Substitutions in a two-helix minibinder against a bacterial ACT domain-containing protein

An arginine on one of the target's strands offers a binder two kinds of chemistry at once: a long stem for aromatic rings to lie against and a charged tip for an acid to pair with. The target is a bacterial ACT domain-containing protein, and the site is mostly a sheet with hydrophobic patches among charged residues.

Target sequence: MKKRSRPMRSYVVISTMGSDRPGLAKEIAEFFTARGINIERSRGCVLGNEFGMIILTSGKTDDIERLIKDLDSLREKTKLEIFVRKTKAPSHRDVLPSIPYKLIATSIDHPGIIHQICKSLQLRGVSIEDISTNVDNNPFTGANVFHMVCYFSLPPAVKIIDLKNDFNRISDEYNIDIRFDAVISK

The binder has 63 residues, arranged as two helices joined by a loop.

Starting sequence: SRRERELEEWQRRLRYLMRFMQERIRRYEEAGDDEEETAELVQELFDLFDAFMQAFADWLASQ

Modelled complex:
């Protein structure tokens, strides 16, 4: 009979998909943090009403086991399809620290906002970790207002001033309001 | 419009991607608890999501 010592910390990968609604990603993040669960890595995408997210989490083994048992309540509340699997700690995760950033962009009338920002990040080798888009219609003017929220992690080799210069050019050329700041986690 | 139809197609591609990822996760759960194989799966899923995001960004660049 195989006997394994119980590790002090455990890792799980979680996949969620379904229909988006206001506050959905926040509900998921709060579900984890309320249970002492750390988000090690995530990728998320919201396209119109479609929501997709994959999350690598960690925590004390007892907290992870409680999280897994509690996932049925998250499924019921969010109506998301949720799958979970135990995994290992990432081996190369913390070799080079990256600085997380949150970017918020607003544009009147689609569609150049996402393209220009993504192109700037891509050209500098910065991966987008999360992207969310939303469209609001102004009932007085009939104009569509596009909102984008983007999370990315700045590798040490990429200077923030270069991104600032890119975003200033984009803002001026396309009349796009772009704001971004480092995210203070914990 | 044509752009709206293409964006709806990307929404369907996201659903397909997520269903594919969930089937991969489900299949490993049924097959047992080999943590090393699961760690490789997790990296592949993140790489696949990044590839989807890159393809979407490339499509946006062509508009």
């Amino acid at each position: 009979m195989k006997k394994r010592s119980r590790p002090m910390r455990s890792y799980v990968v979680i996949s969620t998909m379904g229909s988006d609604r206001p506050g959905l990603a926040k509900e998921i993040a709060e579900f984890f943090t309320a249970r002492g669960i750390n988000i090690e890595r995530s990728r998320g995408c919201v396209l119109g009403n479609e929501f997709g997210m994959i999350i690598l989490t960690s925590g004390k083994t007892d907290d992870i086991e409680r999280l897994i048992k509690d996932l049925d309540s998250l499924r019921e509340k969010t109506k998301l399809e949720i799958f979970v699997r135990k995994t290992k700690a990432p081996s190369h995760r913390d070799v080079l620290p990256s600085i997380p950033y949150k970017l918020i962009a607003t544009s009147i009338d689609h569609p150049g906002i996402i393209h220009q920002i993504c192109k700037s990040l891509q050209l500098r080798g910065v991966s987008i970790e999360d992207i969310s888009t939303n469209v609001d219609n102004n009932p007085f003017t009939g104009a569509n207002v596009f909102h984008m929220v983007c999370y990315f992690s700045l590798p040490p080799a990429v200077k923030i001033i270069d991104l600032k210069n890119d975003f200033n050019r984009i803002s001026d050329e396309y009349n796009i309001d772009i704001r971004f700041d480092a995210v203070i986690s914990k | 419009s044509r752009r709206e139809r293409e964006l709806e197609e990307w929404q369907r591609r996201l659903r397909y991607l997520m269903r594919f990822m969930q089937e991969r996760i489900r299949r490993y759960e049924e097959a047992g608890d080999d943590e090393e194989e699961t760690a490789e799966l997790v990296q592949e899923l993140f790489d696949l999501f990044d590839a989807f995001m890159q393809a979407f960004a490339d499509w946006l660049a062509s508009q």

All structures and binding outcomes described here come from computational prediction, not from measurement. Each design is made from the current lead and compared with it, beginning with the starting sequence.

What does E36F do, early in the binder's second helix?

Result: Predicted binding is about the same, and the lead stays. Glu36 forms a salt bridge with the target's Lys88, whereas phenylalanine finds no lasting partner. That ion pair appears to contribute little.

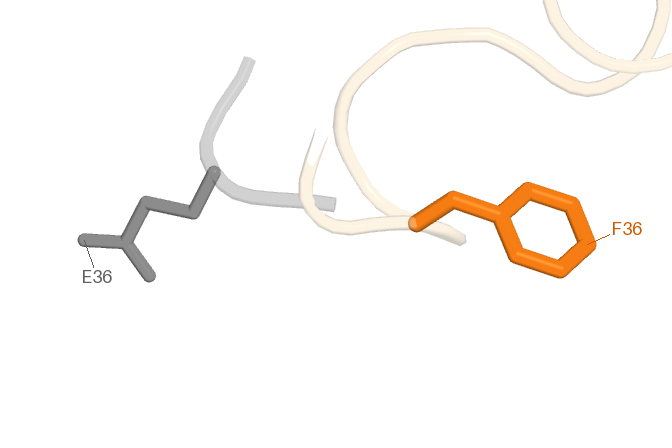
E36F with the old binder laid onto the new pose, the old side chain gray and the new one orange; target residues, blue in close-ups, are too distant to be drawn here. Each close-up shows one of several predicted models, with close polar atoms joined by dashes; the description keeps to bonds found in a majority of the models.

What happens with F52D, farther along that helix?

Result: This is a far poorer predicted binder. Phe52 rests against the target's Leu47, but with aspartate the binder cannot be placed reliably, so there are no new contacts to read. A likely cause is the cost of putting a charge where a ring covers a hydrophobic side chain.

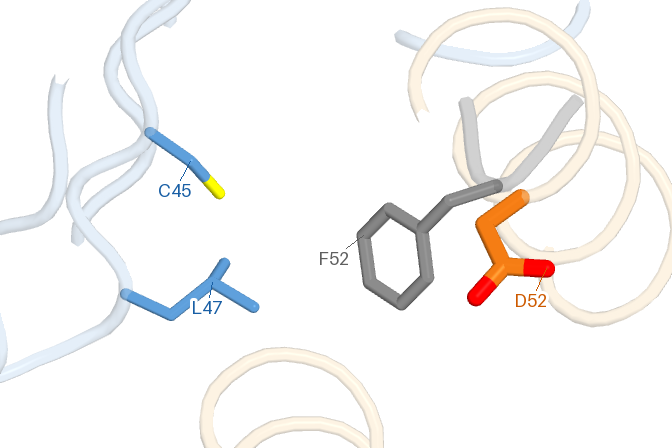
F52D beside the target's Cys45 and Leu47.

How does Q11Y/T38L fare, with one substitution in each helix?

Result: The pair makes a poorer predicted binder. Gln11 hydrogen-bonds to the backbone of the target's Leu47 and touches Glu50; tyrosine gives up both interactions and lies against Leu47 and Gly48. Leu38 keeps threonine's contact with the target's Thr87 and adds Arg85. The lost hydrogen bond or the extra bulk at either position could be responsible.

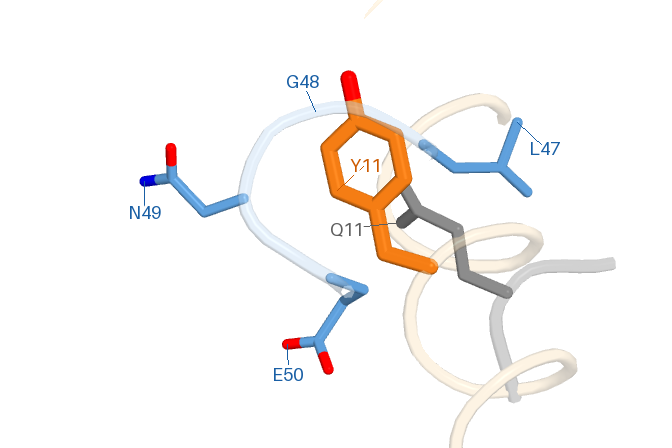
Q11Y with the target's Leu47, Gly48, Asn49 and Glu50.

What comes of placing a charge in the first helix with M21E?

Result: The design is a comparable predicted binder and is not kept. Methionine and glutamate both only graze the target's Ile54, which suggests that the charge can stay clear of the closely packed interface.

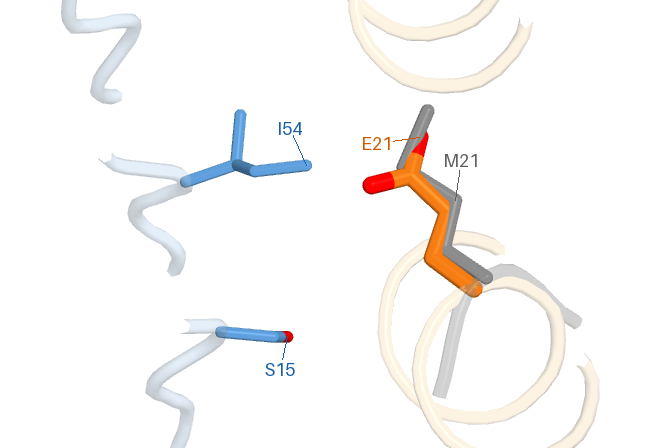
M21E near the target's Ser15 and Ile54.

What is the effect of Q22F/A61N?

Result: A poorer predicted binder emerges. Gln22, in the first helix, hydrogen-bonds to the target's Ser15 side chain and to the backbones of Ser15 and Glu81. Phenylalanine can make none of these bonds and retains only a contact with the target's Phe83. Near the binder's end, Asn61 loses alanine's packing and backbone hydrogen bond with the target's His115. Both positions give something up, so neither can be blamed alone.

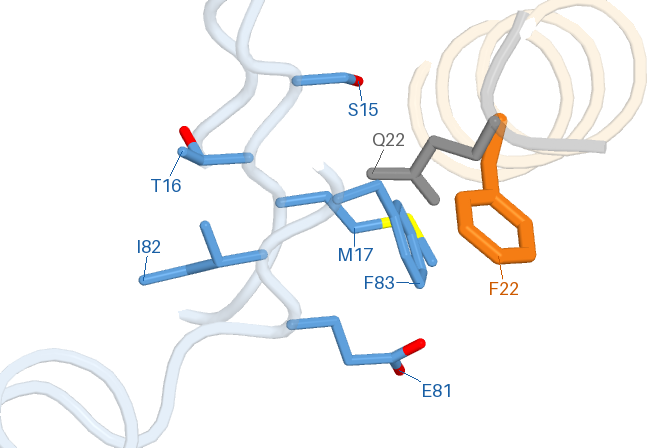
Q22F among target residues including Ser15, Met17, Glu81 and Phe83.

How does the second helix take Q43Y?

Result: Predicted binding hardly moves, and the lead is unchanged. Gln43 hydrogen-bonds to the target's Arg41, while tyrosine reaches the target's Ser91 and bonds to its backbone. One polar contact seems to stand in for the other.

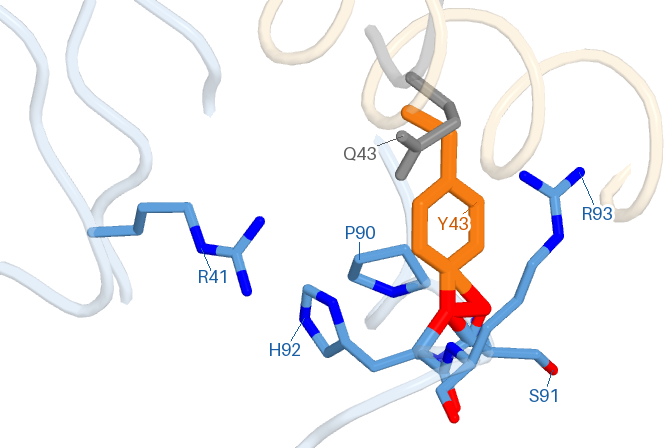
Q43Y with the target's Arg41 and the stretch from Pro90 to Arg93.

What does E29A do, late in the first helix?

Result: It gives a similar predicted binder and is set aside. Alanine touches the target's Arg85, as glutamate does, so the longer acidic side chain appears unnecessary for this contact.

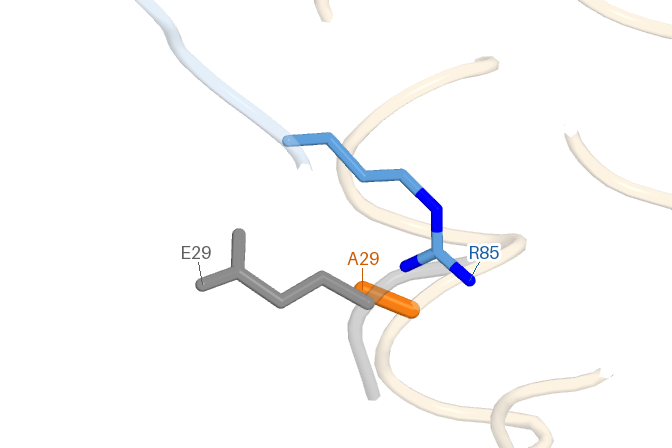
E29A beside the target's Arg85, with the old binder laid onto the new pose.

What happens when Q22E exchanges an amide for an acid?

Result: The design is about level with the current lead as a predicted binder and does not replace it. Glu22 loses glutamine's hydrogen bonds and sits near the like charge of the target's Glu81, while still touching Phe83. The contacts do not explain this tolerance, and it cautions against blaming the Q22F/A61N outcome on those hydrogen bonds alone.

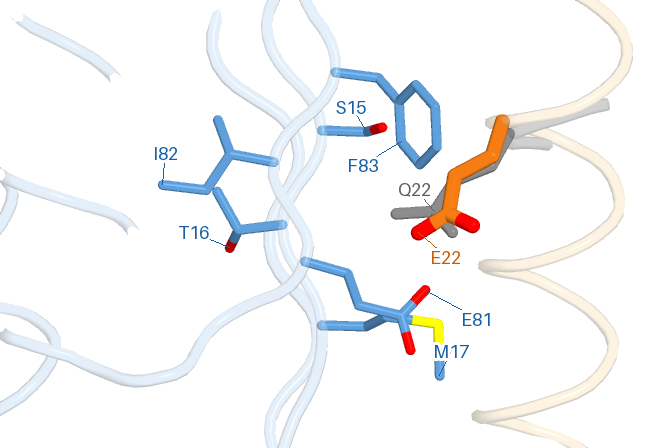
Q22E with target residues including Ser15, Met17, Glu81 and Phe83.

How does T38Y fare in the second helix?

Result: It is a poorer predicted binder. Tyrosine keeps the contact with the target's Thr87 and adds packing and a hydrogen bond to Arg85, while the binder's Asp33 loses its salt bridge to that arginine. The large ring may disturb the fit at this end of the sheet by more than its new contacts repay.

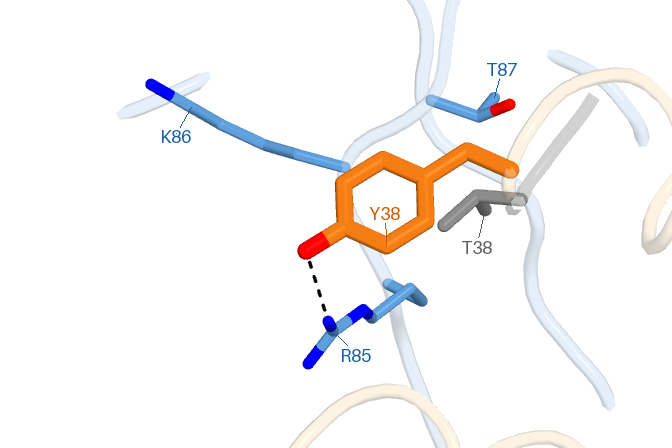
T38Y alongside the target's Arg85, Lys86 and Thr87.

What follows from Q22L/F49Q?

Result: The design is a far poorer predicted binder, with no dependable placement on the target. Leucine removes the hydrogen-bonding amide of Gln22. Glutamine removes the Phe49 ring, which in the current lead extends from the second helix across the target's Arg43, Gly44, Cys45, Gly52 and Ile54. Losing that cover is a plausible cause, though the two substitutions are not separated here.

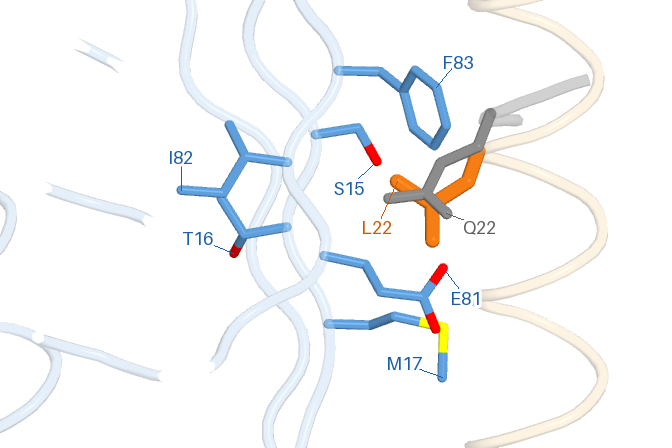
Q22L with target residues including Ser15, Met17, Glu81 and Phe83.

What does D33A do in the loop between the helices?

Result: This is a better predicted binder, and it becomes the current lead. Asp33 forms a salt bridge with the target's Arg85, whereas alanine has no persistent target contact. The backbones of the binder's Tyr28 and Gly32 also let go of Arg85, while its Glu35 gains packing and its Ala39 a backbone hydrogen bond with the target's Thr87. Releasing the loop may let the start of the second helix settle more comfortably.

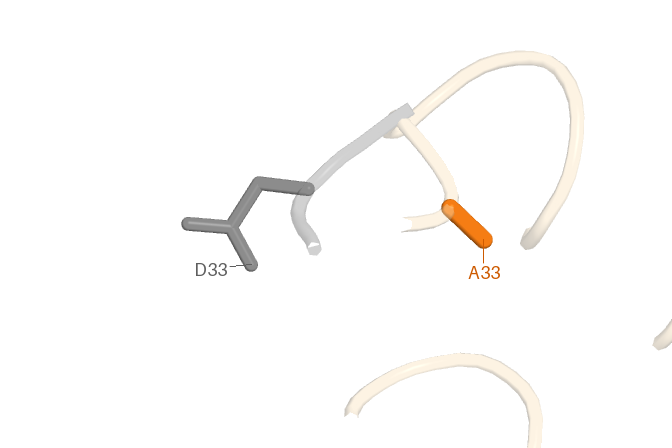
D33A with the old binder laid onto the new pose and no target residue near enough to draw.

With Ala33 in place, what is the effect of M21I?

Result: The substitution yields a better predicted binder and is carried forward. In the D33A design Met21 lies against the target's Ile54, while isoleucine only brushes Ser15 and Ile54. Target contacts do not account for the gain; a less flexible side chain or altered packing within the binder might.

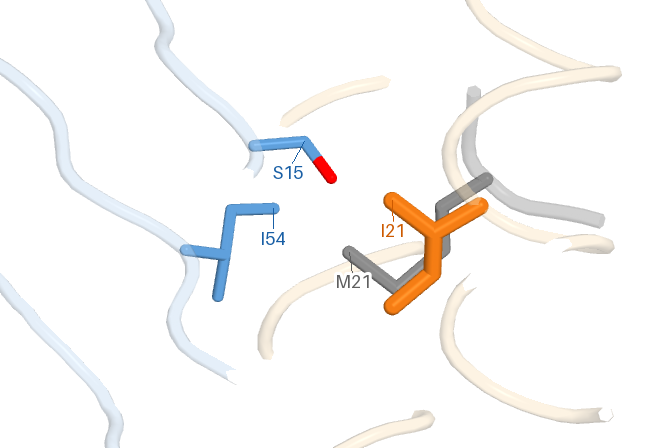
M21I near the target's Ser15 and Ile54.

What happens with F49K?

Result: Lysine makes a far poorer predicted binder. It hydrogen-bonds to the backbones of the target's Arg43 and Gly52 and still lies against Arg43 and Ile54, but the ring's packing on Gly44, Cys45 and Gly52 is gone. Glycines leave a shallow floor on a sheet, which a flat ring can fill. The new bonds probably cannot make up for a worse fit and a partly buried charge.

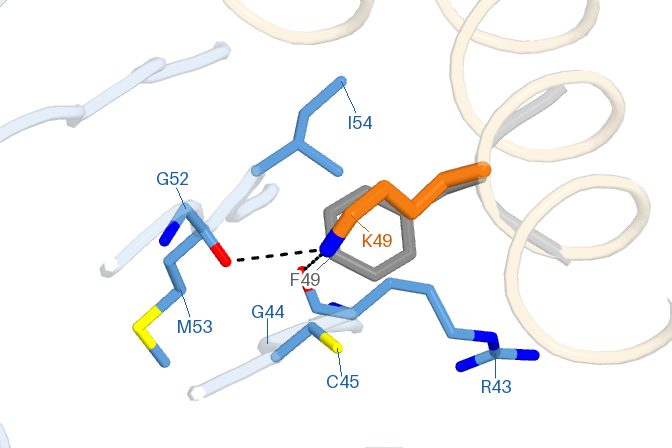
F49K among target residues including Arg43, Gly44, Cys45, Gly52 and Ile54, with the old binder laid onto the new pose.

How does E29A behave on a lead carrying M21I/D33A?

Result: Predicted binding is again essentially unchanged, so Glu29 stays. Either side chain touches the target's Arg85, and a new contact between the binder's Leu60 and the target's Phe146 brings no evident benefit.

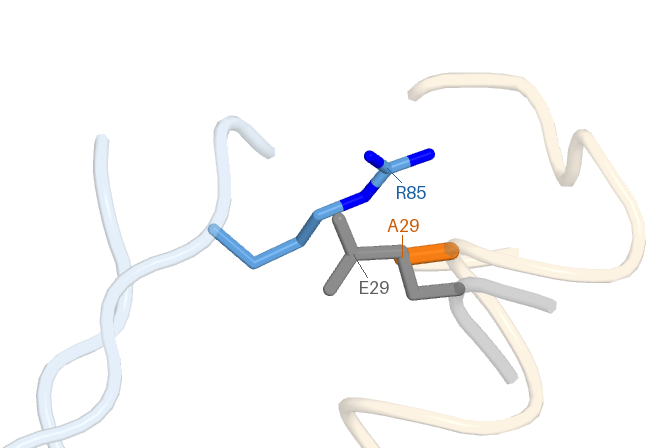
E29A next to the target's Arg85.

What comes of combining T38Y/A61G?

Result: Together they give a far poorer predicted binder. Tyr38 touches the target's Arg85 and Thr87, as threonine does in the current lead. Gly61 loses alanine's contact with the target's Pro111, and the binder's Gln22 loses its bonds to the target backbone. Tyrosine is unfavorable alone on the starting design, and glycine may loosen the helix end, but their shares here are unknown.

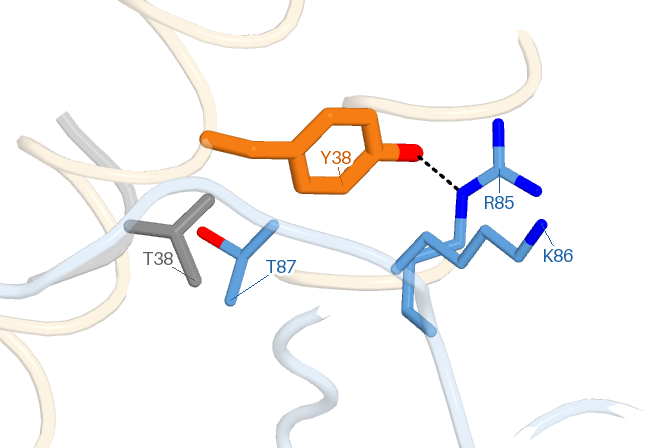
T38Y with the target's Arg85, Lys86 and Thr87.

How does the first helix take R3A/I25L?

Result: The pair makes a better predicted binder and becomes the current lead. Ala3 drops arginine's hydrogen bonds to the target's Gly142 and Asn144. Where Ile25 leans on the target's Arg85, leucine meets Val13 and Phe83, more natural partners for a hydrophobic side chain. That match could explain the gain, as could the helix-forming tendency of both new residues, but neither substitution is tested alone.

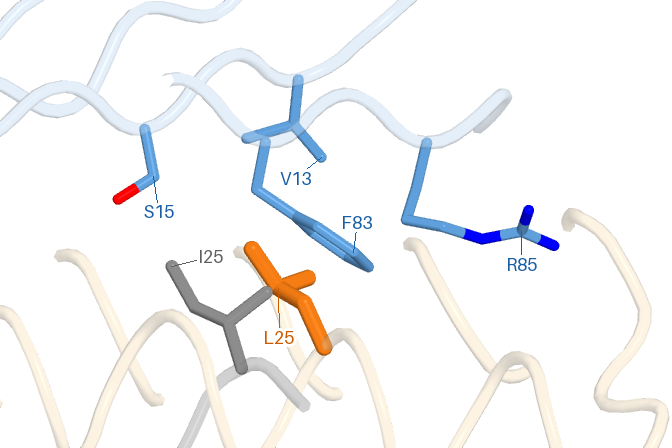
I25L with the target's Val13, Ser15, Phe83 and Arg85.

What is the effect of E29N?

Result: It is an equivalent predicted binder, more or less, and the lead stands. Asparagine replaces glutamate's salt bridge to the target's Arg85 with a hydrogen bond and still rests against it. As with alanine, a negative charge seems optional here.

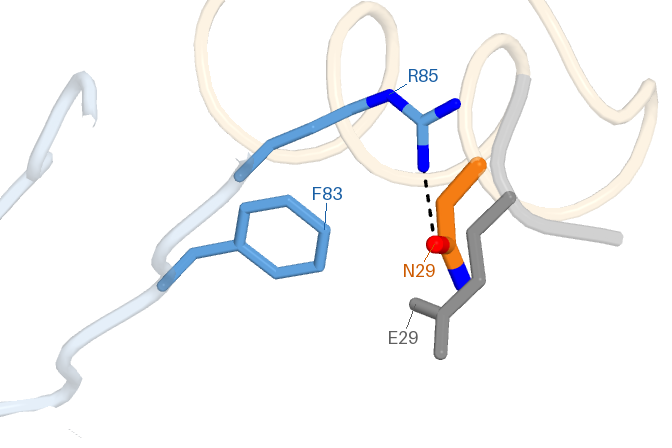
E29N near the target's Phe83 and Arg85.

The best design overall carries R3A/M21I/I25L/D33A. It is a far better predicted binder than the start, and its interface is modelled with confidence.

Final sequence: SRAERELEEWQRRLRYLMRFIQERLRRYEEAGADEEETAELVQELFDLFDAFMQAFADWLASQ

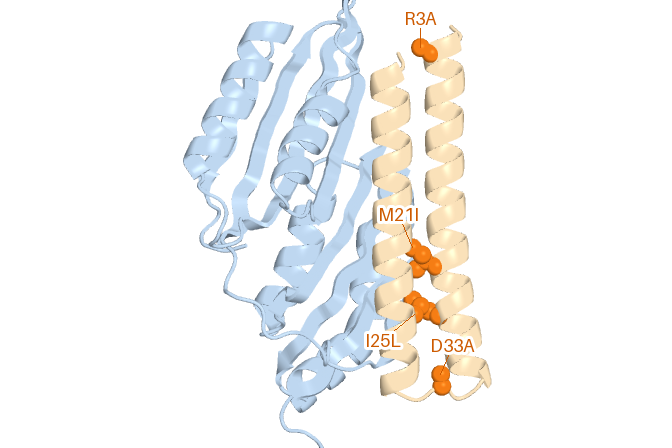
The whole final complex, with the target pale blue, the binder pale orange and the side chains that differ from the start as orange spheres.

What, then, does this target want from a binder? The predictions favor an aromatic face on the second helix, with Phe49 over the target's Gly44, Cys45 and Gly52, and Phe52 against its Leu47. In the modelled complex, the binder's Phe46 and Asp50 also engage the target's Arg43, by packing and a salt bridge respectively, though neither is varied.

On the first helix, the favored design has isoleucine at 21 and a leucine at 25 facing the target's Val13 and Phe83, the latter tested only with Ala3. Its Gln11 and Gln22 bond to the target backbone, although glutamate is tolerated at 22. Its Arg15 and Arg19, both untested, pair with the target's Glu50 and Glu81. Around the binder's loop, the predictions prefer alanine to aspartate at 33 and compact threonine to tyrosine at 38, while positions 29, 36 and 43 accept the changes tried.

Above all, the predictions argue against replacing the rings at 49 and 52 with charged side chains. They also discourage bulk at 38 and, on the weaker evidence of paired substitutions, aromatic rings at 11 or 22 and the loss of Ala61.